# Minibinder mutants against Rap1 GTPase-GDP dissociation stimulator 1-like isoform X1

The target is Rap1 GTPase-GDP dissociation stimulator 1-like isoform X1 from Physeter macrocephalus.

Target sequence: MLSAGVTEAVLKFLKSEMPPVQFKLLGTLRMLIDAQAEAAEQLGTNVKLVERLVEWCEAKDHAGVMGESNRLLSALIRHSKSKVSPGGNRSFIYEID

Starting binder sequence: PLSPRFRRLLRLAREIARSTPVRSDDDRDRVARRLRREAAGRGDAISVPIAYTLVFVALQSDDFL

Predicted complex (target, then binder):
Amino acid sequence: MLSAGVTEAVLKFLKSEMPPVQFKLLGTLRMLIDAQAEAAEQLGTNVKLVERLVEWCEAKDHAGVMGESNRLLSALIRHSKSKVSPGGNRSFIYEID
Amino acid sequence: PLSPRFRRLLRLAREIARSTPVRSDDDRDRVARRLRREAAGRGDAISVPIAYTLVFVALQSDDFL
């Protein structure tokens, strides 16, 4: 589980318009997901983070940020694979263990 | 607050996902493909990874929009 301090730092850096900061944040988030599977669920449920990632995926003026954003989105999806539950599918994005 | 475009896409993803229970990767692919088609019909061509992500987020909660 991500600490409150890590989450606050992520939200702060999401506002940056400087590609080197964006690139470093994206790489850091991928490393967190690789180290802690539950981080993928926490990050993927942060709608502001996802909105910002979508914006960066469409930022044609910086291929490095675009590429890393796409890799991060793909990692979030892989770590949040659905599980078929007895009554439905609303929990498929919560693969945390 | 979320952008109007992002809210519109998430609402669309949620409506498609509610009419199509997602129990497998095939179901998710079907919902994401329909989302791309319907968004494109409204003038918003989104990539495959973006469509999957929107479906992923839309299935987490009913109250984010």

All structures and binding changes described here are computed predictions, not measurements.

## Binder helices 2 and 3

The F56R mutant is predicted to diminish binding relative to the starting binder. In helix 3, binder F56 rests against target G44 and S80. With arginine there, the complex cannot be modelled reliably, so the contacts cannot show what goes wrong. The starting binder remains the working design.

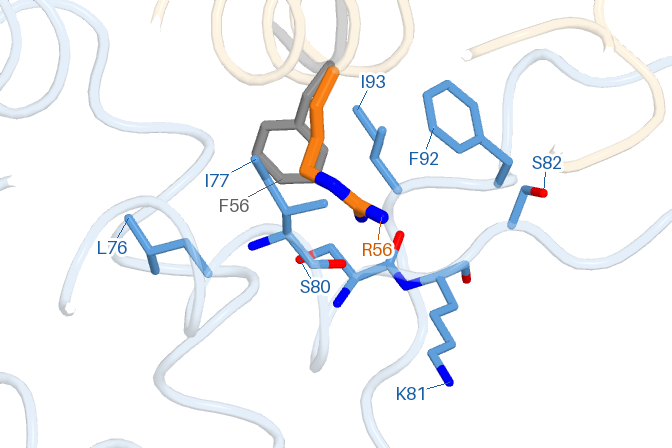
F56R overlaid on the earlier pose near target L76, I77, S80 and K81, with the old side chain gray, the new one orange and target residues blue. These views use one predicted model apiece and draw its polar contacts as dashes; only those that persist from model to model count as bonds in the text.

V48F, also in helix 3, is predicted to boost binding. Neither side chain makes lasting contact with the target, but the binder shifts position. Binder D25 and Y52 now lie against target K81 and I77, respectively, and binder D29 forms a salt bridge with K81. The larger ring probably acts indirectly, by changing how the binder sits. This mutant becomes the working design.

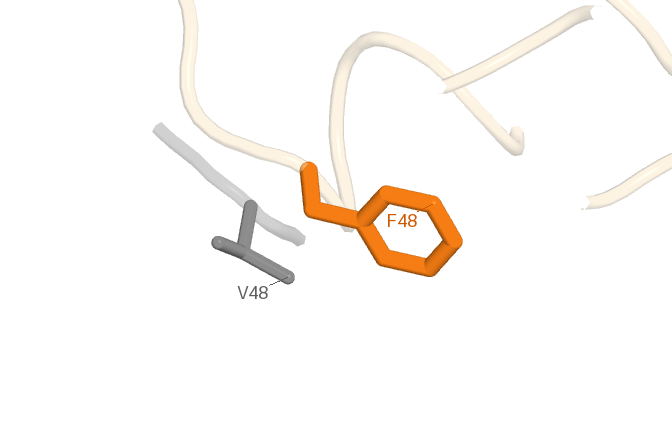
V48F, with no target residue near enough to be drawn.

D29N leaves predicted binding essentially unchanged. The neutral amide in helix 2 only grazes target K81, giving up the salt bridge, and binder F56 loses contact with target G44. The charge pair therefore appears dispensable, as exposed salt bridges often are. The working design keeps D29.

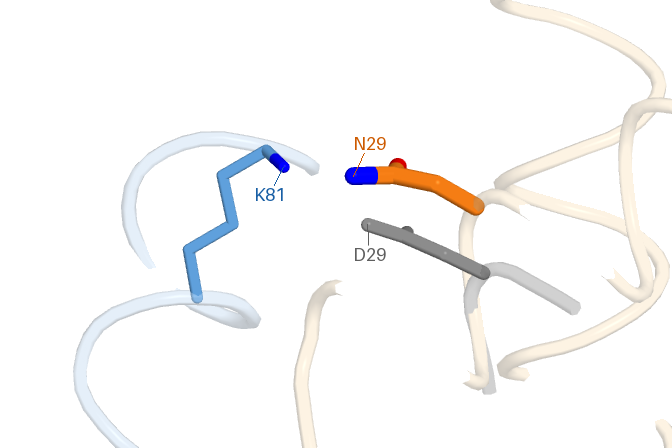
D29N beside target K81.

## The N-terminal loop and the contacts around target K81

For L2P, the prediction is diminished binding. Binder L2 lies across target V47 and E51, whereas proline hardly reaches either. Its short ring probably covers too little of this surface and may also constrain the loop. The edit is dropped.

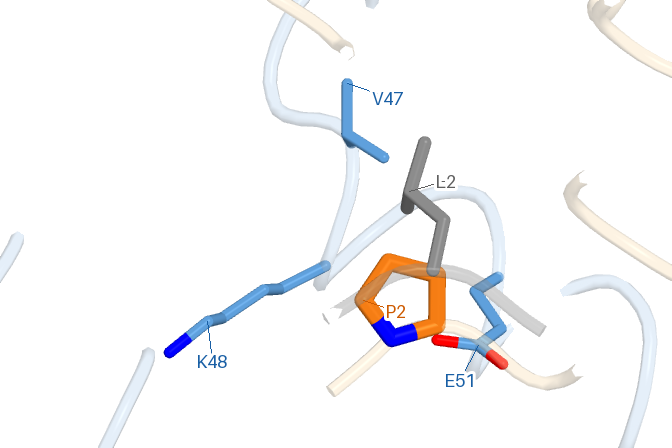
L2P near target V47, K48 and E51.

The L2Y mutant is predicted to boost binding. Tyrosine keeps the contacts with target V47 and E51 and extends to K48, although binder S3 loses a hydrogen bond to E51. A broad aromatic ring can cover both valine and the nonpolar stems of lysine and glutamate, which plausibly outweighs that loss. Y2 joins the working design.

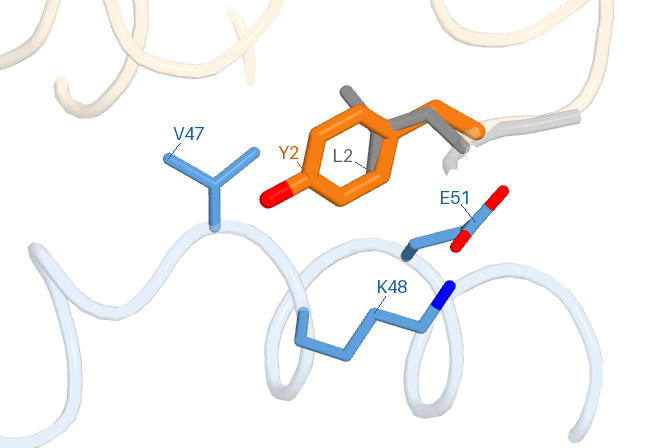
L2Y alongside target V47, K48 and E51.

D25E/Y52T is predicted to diminish binding sharply. In the working design, binder D25 contacts target K81 and forms a salt bridge with it, while binder Y52 covers target I77 and K81. The mutant has no dependable pose. Glutamate moves the charge outward and threonine removes a large packing surface, but their effects cannot be separated. Neither edit is kept.

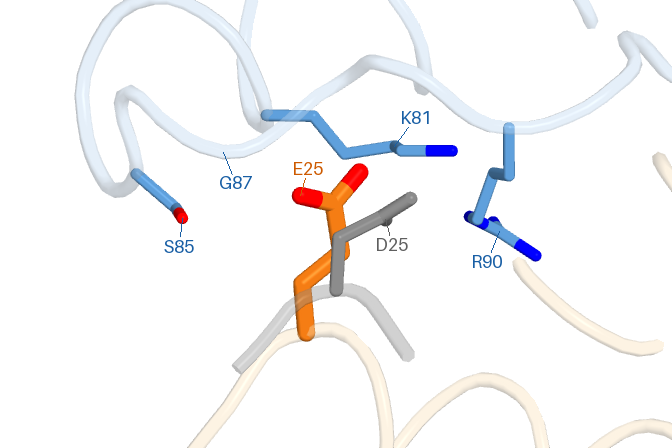
D25E near target K81, S85, G87 and R90.

Y2L/D29R is also expected to diminish binding. Leucine gives up the contact with target K48, and R29, now carrying the same charge as target K81, has no steady partner. As the pose shifts, binder S3 regains its hydrogen bond to target E51, but binder R28 loses one to target S80 and binder Y52 leaves K81. Binder D44 also approaches the similarly charged target E58. Undoing L2Y probably contributes, while the share of D29R is unknown. The working design is unchanged.

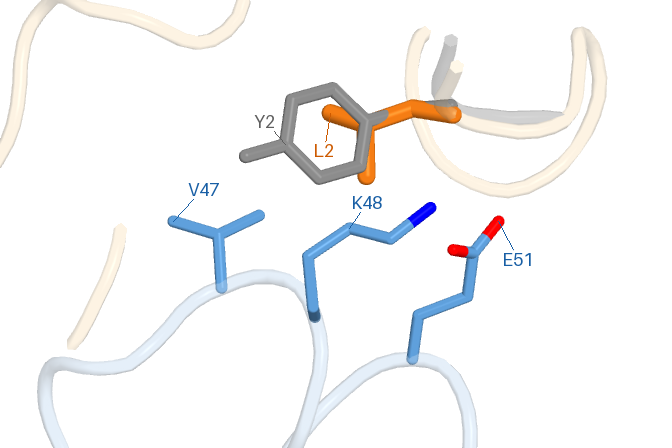
Y2L at target V47, K48 and E51, with the earlier binder overlaid on the new pose.

## The target-facing side of helix 3

F56R, now made in a binder carrying L2Y/V48F, is predicted to boost binding. Phenylalanine contacts target G44, T45 and S80; arginine stays against G44 and forms a salt bridge with target E41. Binder P49 also meets target L73, while binder R28 leaves target V84. The same edit was unfavorable in the starting binder, so its value depends on context. The pose adopted after V48F may be what brings E41 within reach. R56 enters the working design.

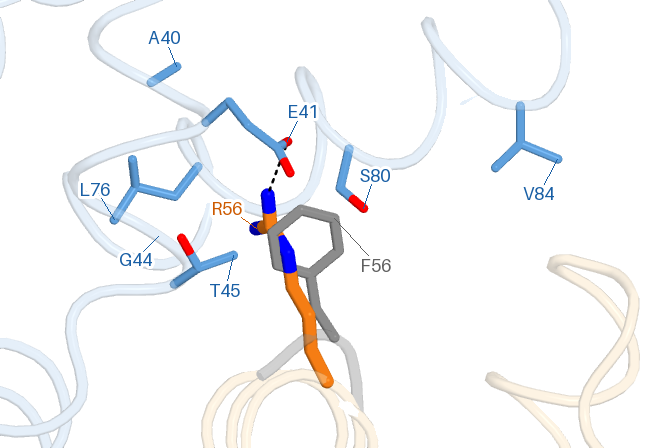
F56R among target E41, G44, T45, L76 and S80.

The T53S edit is predicted to diminish binding. Binder T53 sits against target V50 and L73, while serine only brushes these and I77. Losing the methyl group probably loosens the packing on this hydrophobic patch, and a new hydrogen bond from binder R56 to the backbone of target G44 does not appear to compensate. The working design retains T53.

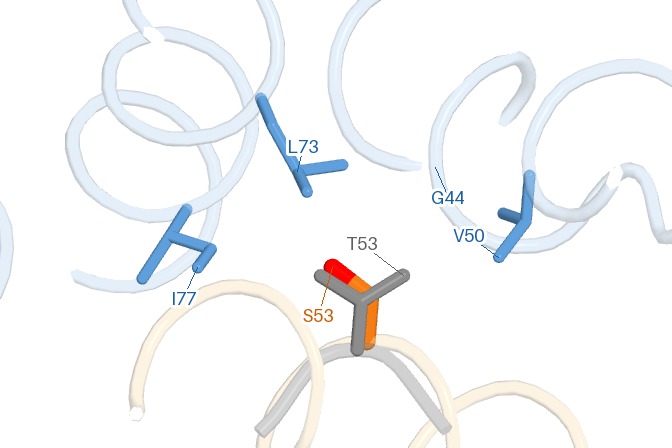
T53S near target G44, V50, L73 and I77.

P1S/V57A is likewise expected to diminish binding. At the binder's N-terminus, serine preserves proline's backbone hydrogen bond to target K48. Binder V57 rests on target V47 and V50, but alanine makes no lasting contact. The lost packing is the more visible change, although this mutant alone cannot assign the cause. It is not carried forward.

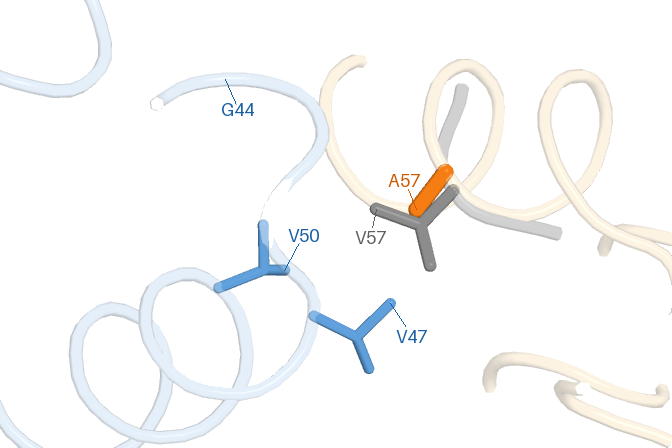
V57A near target G44, V47 and V50 in the P1S/V57A mutant.

On its own, V57A is predicted to diminish binding greatly. Alanine again fails to hold target V47 and V50, which suggests that the branched side chain fills an important hydrophobic space. The milder loss in the double mutant hints that P1S offsets some of the cost. V57 stays.

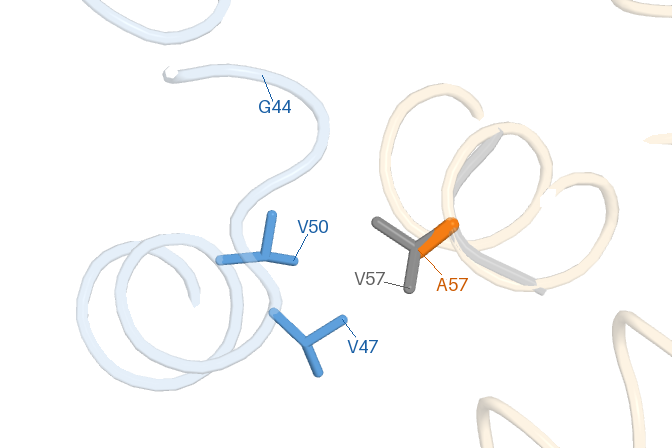
The single edit V57A near target G44, V47 and V50.

## The N-terminal segment and binder position 49

A boost in binding is predicted for P1S/L10Y. S1 keeps the backbone hydrogen bond to target K48, and position 10 in helix 1 has no steady target contact as either leucine or tyrosine. Elsewhere, binder F6 reaches target V54, binder V57 meets target T45, and binder Q60 hydrogen-bonds to the T45 backbone, while binder I50 leaves target E58. The benefit seems indirect and cannot be assigned to either edit. Both enter the working design.

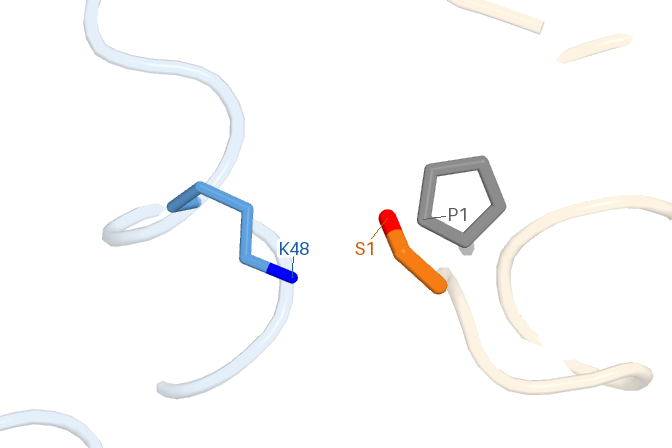
P1S beside target K48.

S3A is predicted to diminish binding severely. Binder S3 hydrogen-bonds to target E51 through its backbone, yet the alanine mutant yields no trustworthy pose. Because alanine has the same backbone groups, that contact does not explain the result. The serine hydroxyl may help shape the loop leading into helix 1. S3 is retained.

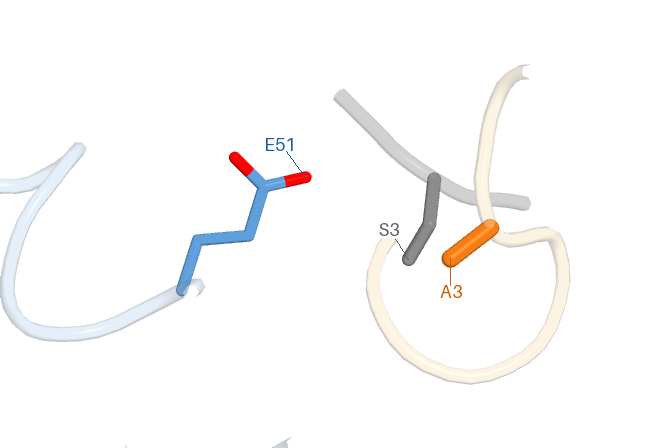
S3A overlaid on the earlier pose beside target E51.

The Y2L/P49I mutant is expected to diminish binding steeply. It replaces both the tyrosine covering target V47, K48 and E51 and the helix 3 proline resting on target L73. No reliable pose is obtained, so no replacement contacts can be described. Both edits are discarded.

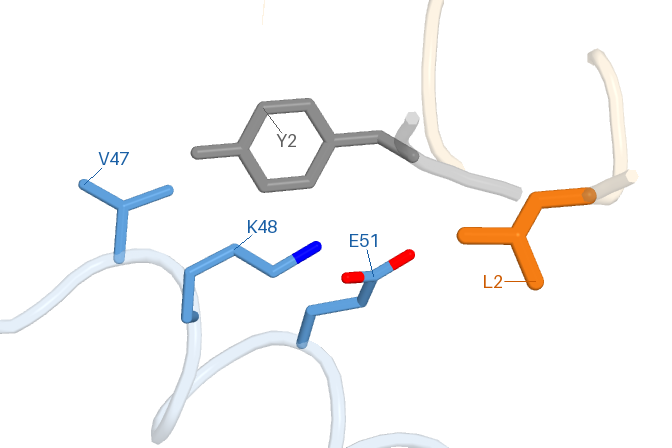
Y2L overlaid on the earlier pose near target V47, K48 and E51.

P49I alone is also predicted to diminish binding greatly, again without a credible pose. It is thus sufficient for a large loss even with Y2 present. Although isoleucine is hydrophobic like target L73, it may crowd the site or remove a backbone constraint that proline supplies. The working design keeps P49.

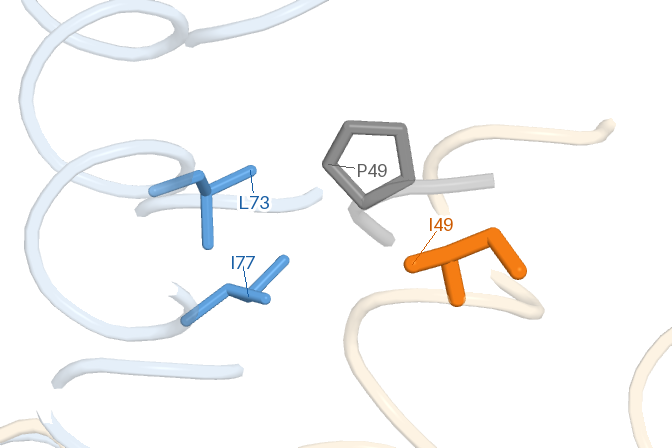
P49I overlaid on the earlier pose near target L73 and I77.

## The middle of helix 3

T53S/L54I is predicted to boost binding. S53 keeps threonine's contact with target L73 but not with V50. Binder L54 only skims target V50, whereas isoleucine settles against target V54. Binder I50 regains target E58, while binder F6, D25 and P49 lose contact with target V54, V84 and L73, respectively. Since T53S alone was unfavorable earlier, the packing of I54 is a plausible source of the gain, but L54I is not tested separately. The pair is carried into the working design.

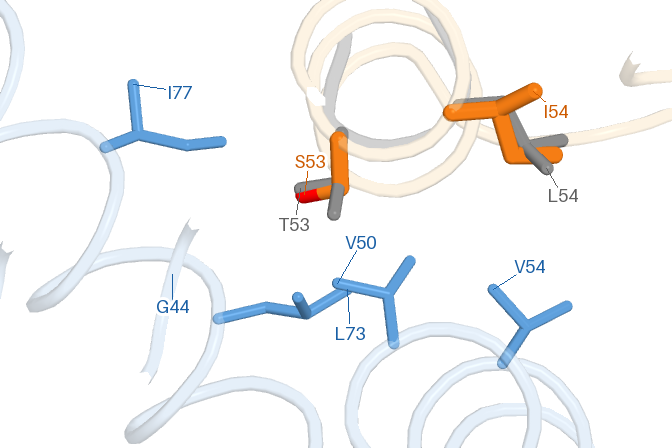
T53S/L54I near target V50, V54, L73 and I77.

With V22I/S53L, predicted binding is diminished. Binder loop position 22 has no lasting target contact before or after. L53 extends beyond target L73 to V50, L76 and I77, and binder F6 and P49 recover their contacts with target V54 and L73. However, binder R28 and R56 lose hydrogen bonds to target S80 and the L76 backbone, respectively, and binder I50 leaves target E58. Leucine may be bulky enough to displace its neighbors, though an effect of V22I cannot be excluded. Neither edit is adopted.

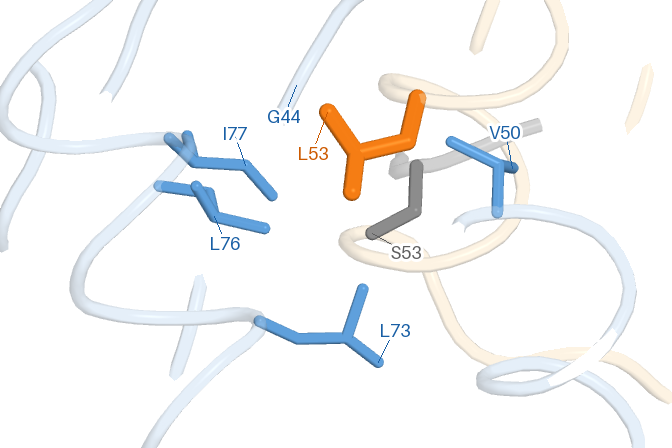
S53L among target V50, L73, L76 and I77.

Y52M/R56Y is predicted to leave binding about the same. M52 still contacts target I77, but lacks tyrosine's packing on K81 and hydrogen bond to S80. Y56 lies against target G44, T45 and S80, without arginine's salt bridge to E41 or hydrogen bond to the L76 backbone.

The binder shifts, losing the salt bridges from its D25 and D29 to target K81 and the hydrogen bond from its Q60 to the target T45 backbone. In exchange, binder V22 meets target Y94 and binder D25 hydrogen-bonds to target S82. These changes seem to balance, and the working design stands.

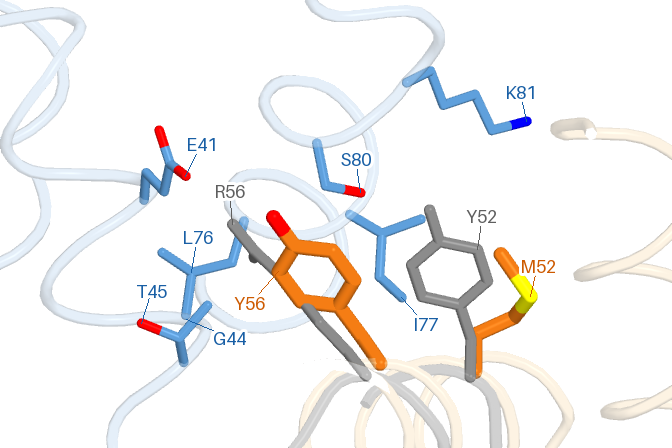
Y52M/R56Y near target E41, G44, T45, I77, S80 and K81.

## The assembled interface

The best design carries P1S/L2Y/L10Y/V48F/T53S/L54I/F56R. Its interface is modelled with confidence, and it is predicted to bind far more strongly than the starting binder.

Final binder sequence: SYSPRFRRLYRLAREIARSTPVRSDDDRDRVARRLRREAAGRGDAISFPIAYSIVRVALQSDDFL

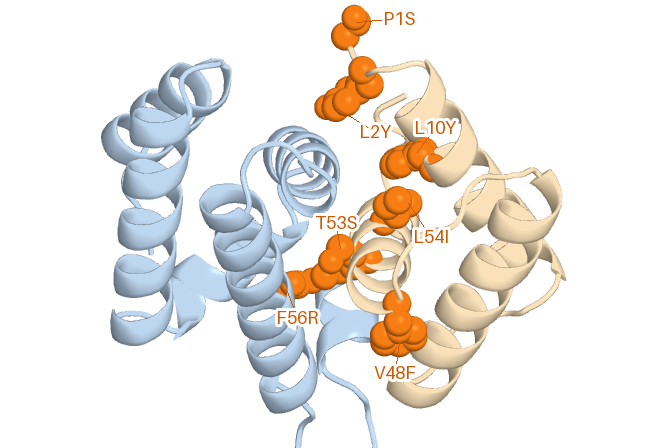
The whole final complex, with the target pale blue, the binder pale orange and side chains that differ from the start as orange spheres.

The predictions favor close nonpolar packing along the target helix bearing V47, V50, E51 and V54. On the binder, this means tyrosine at position 2 over leucine or proline, and valine at 57 over alanine, supported by F6, I50 and I54. Facing target L73, they favor proline at 49 and a modest side chain at 53: threonine, or serine when accompanied by I54.

Polar contacts flank this packing. Binder S1 and S3 hydrogen-bond through their backbones to target K48 and E51, and binder R5 pairs with target E58. Binder D25 and Y52 engage target K81, whereas the charge at 29 appears optional. Arginine at 56 suits target E41 in the later pose, although the Y52M/R56Y combination does about as well. Phenylalanine at 48 is favored despite making no steady target contact.

The predictions argue most strongly against S3A, P49I, V57A and the D25E/Y52T pair. They also caution against assuming that more contacts mean tighter binding, or that an edit behaves the same way in every background.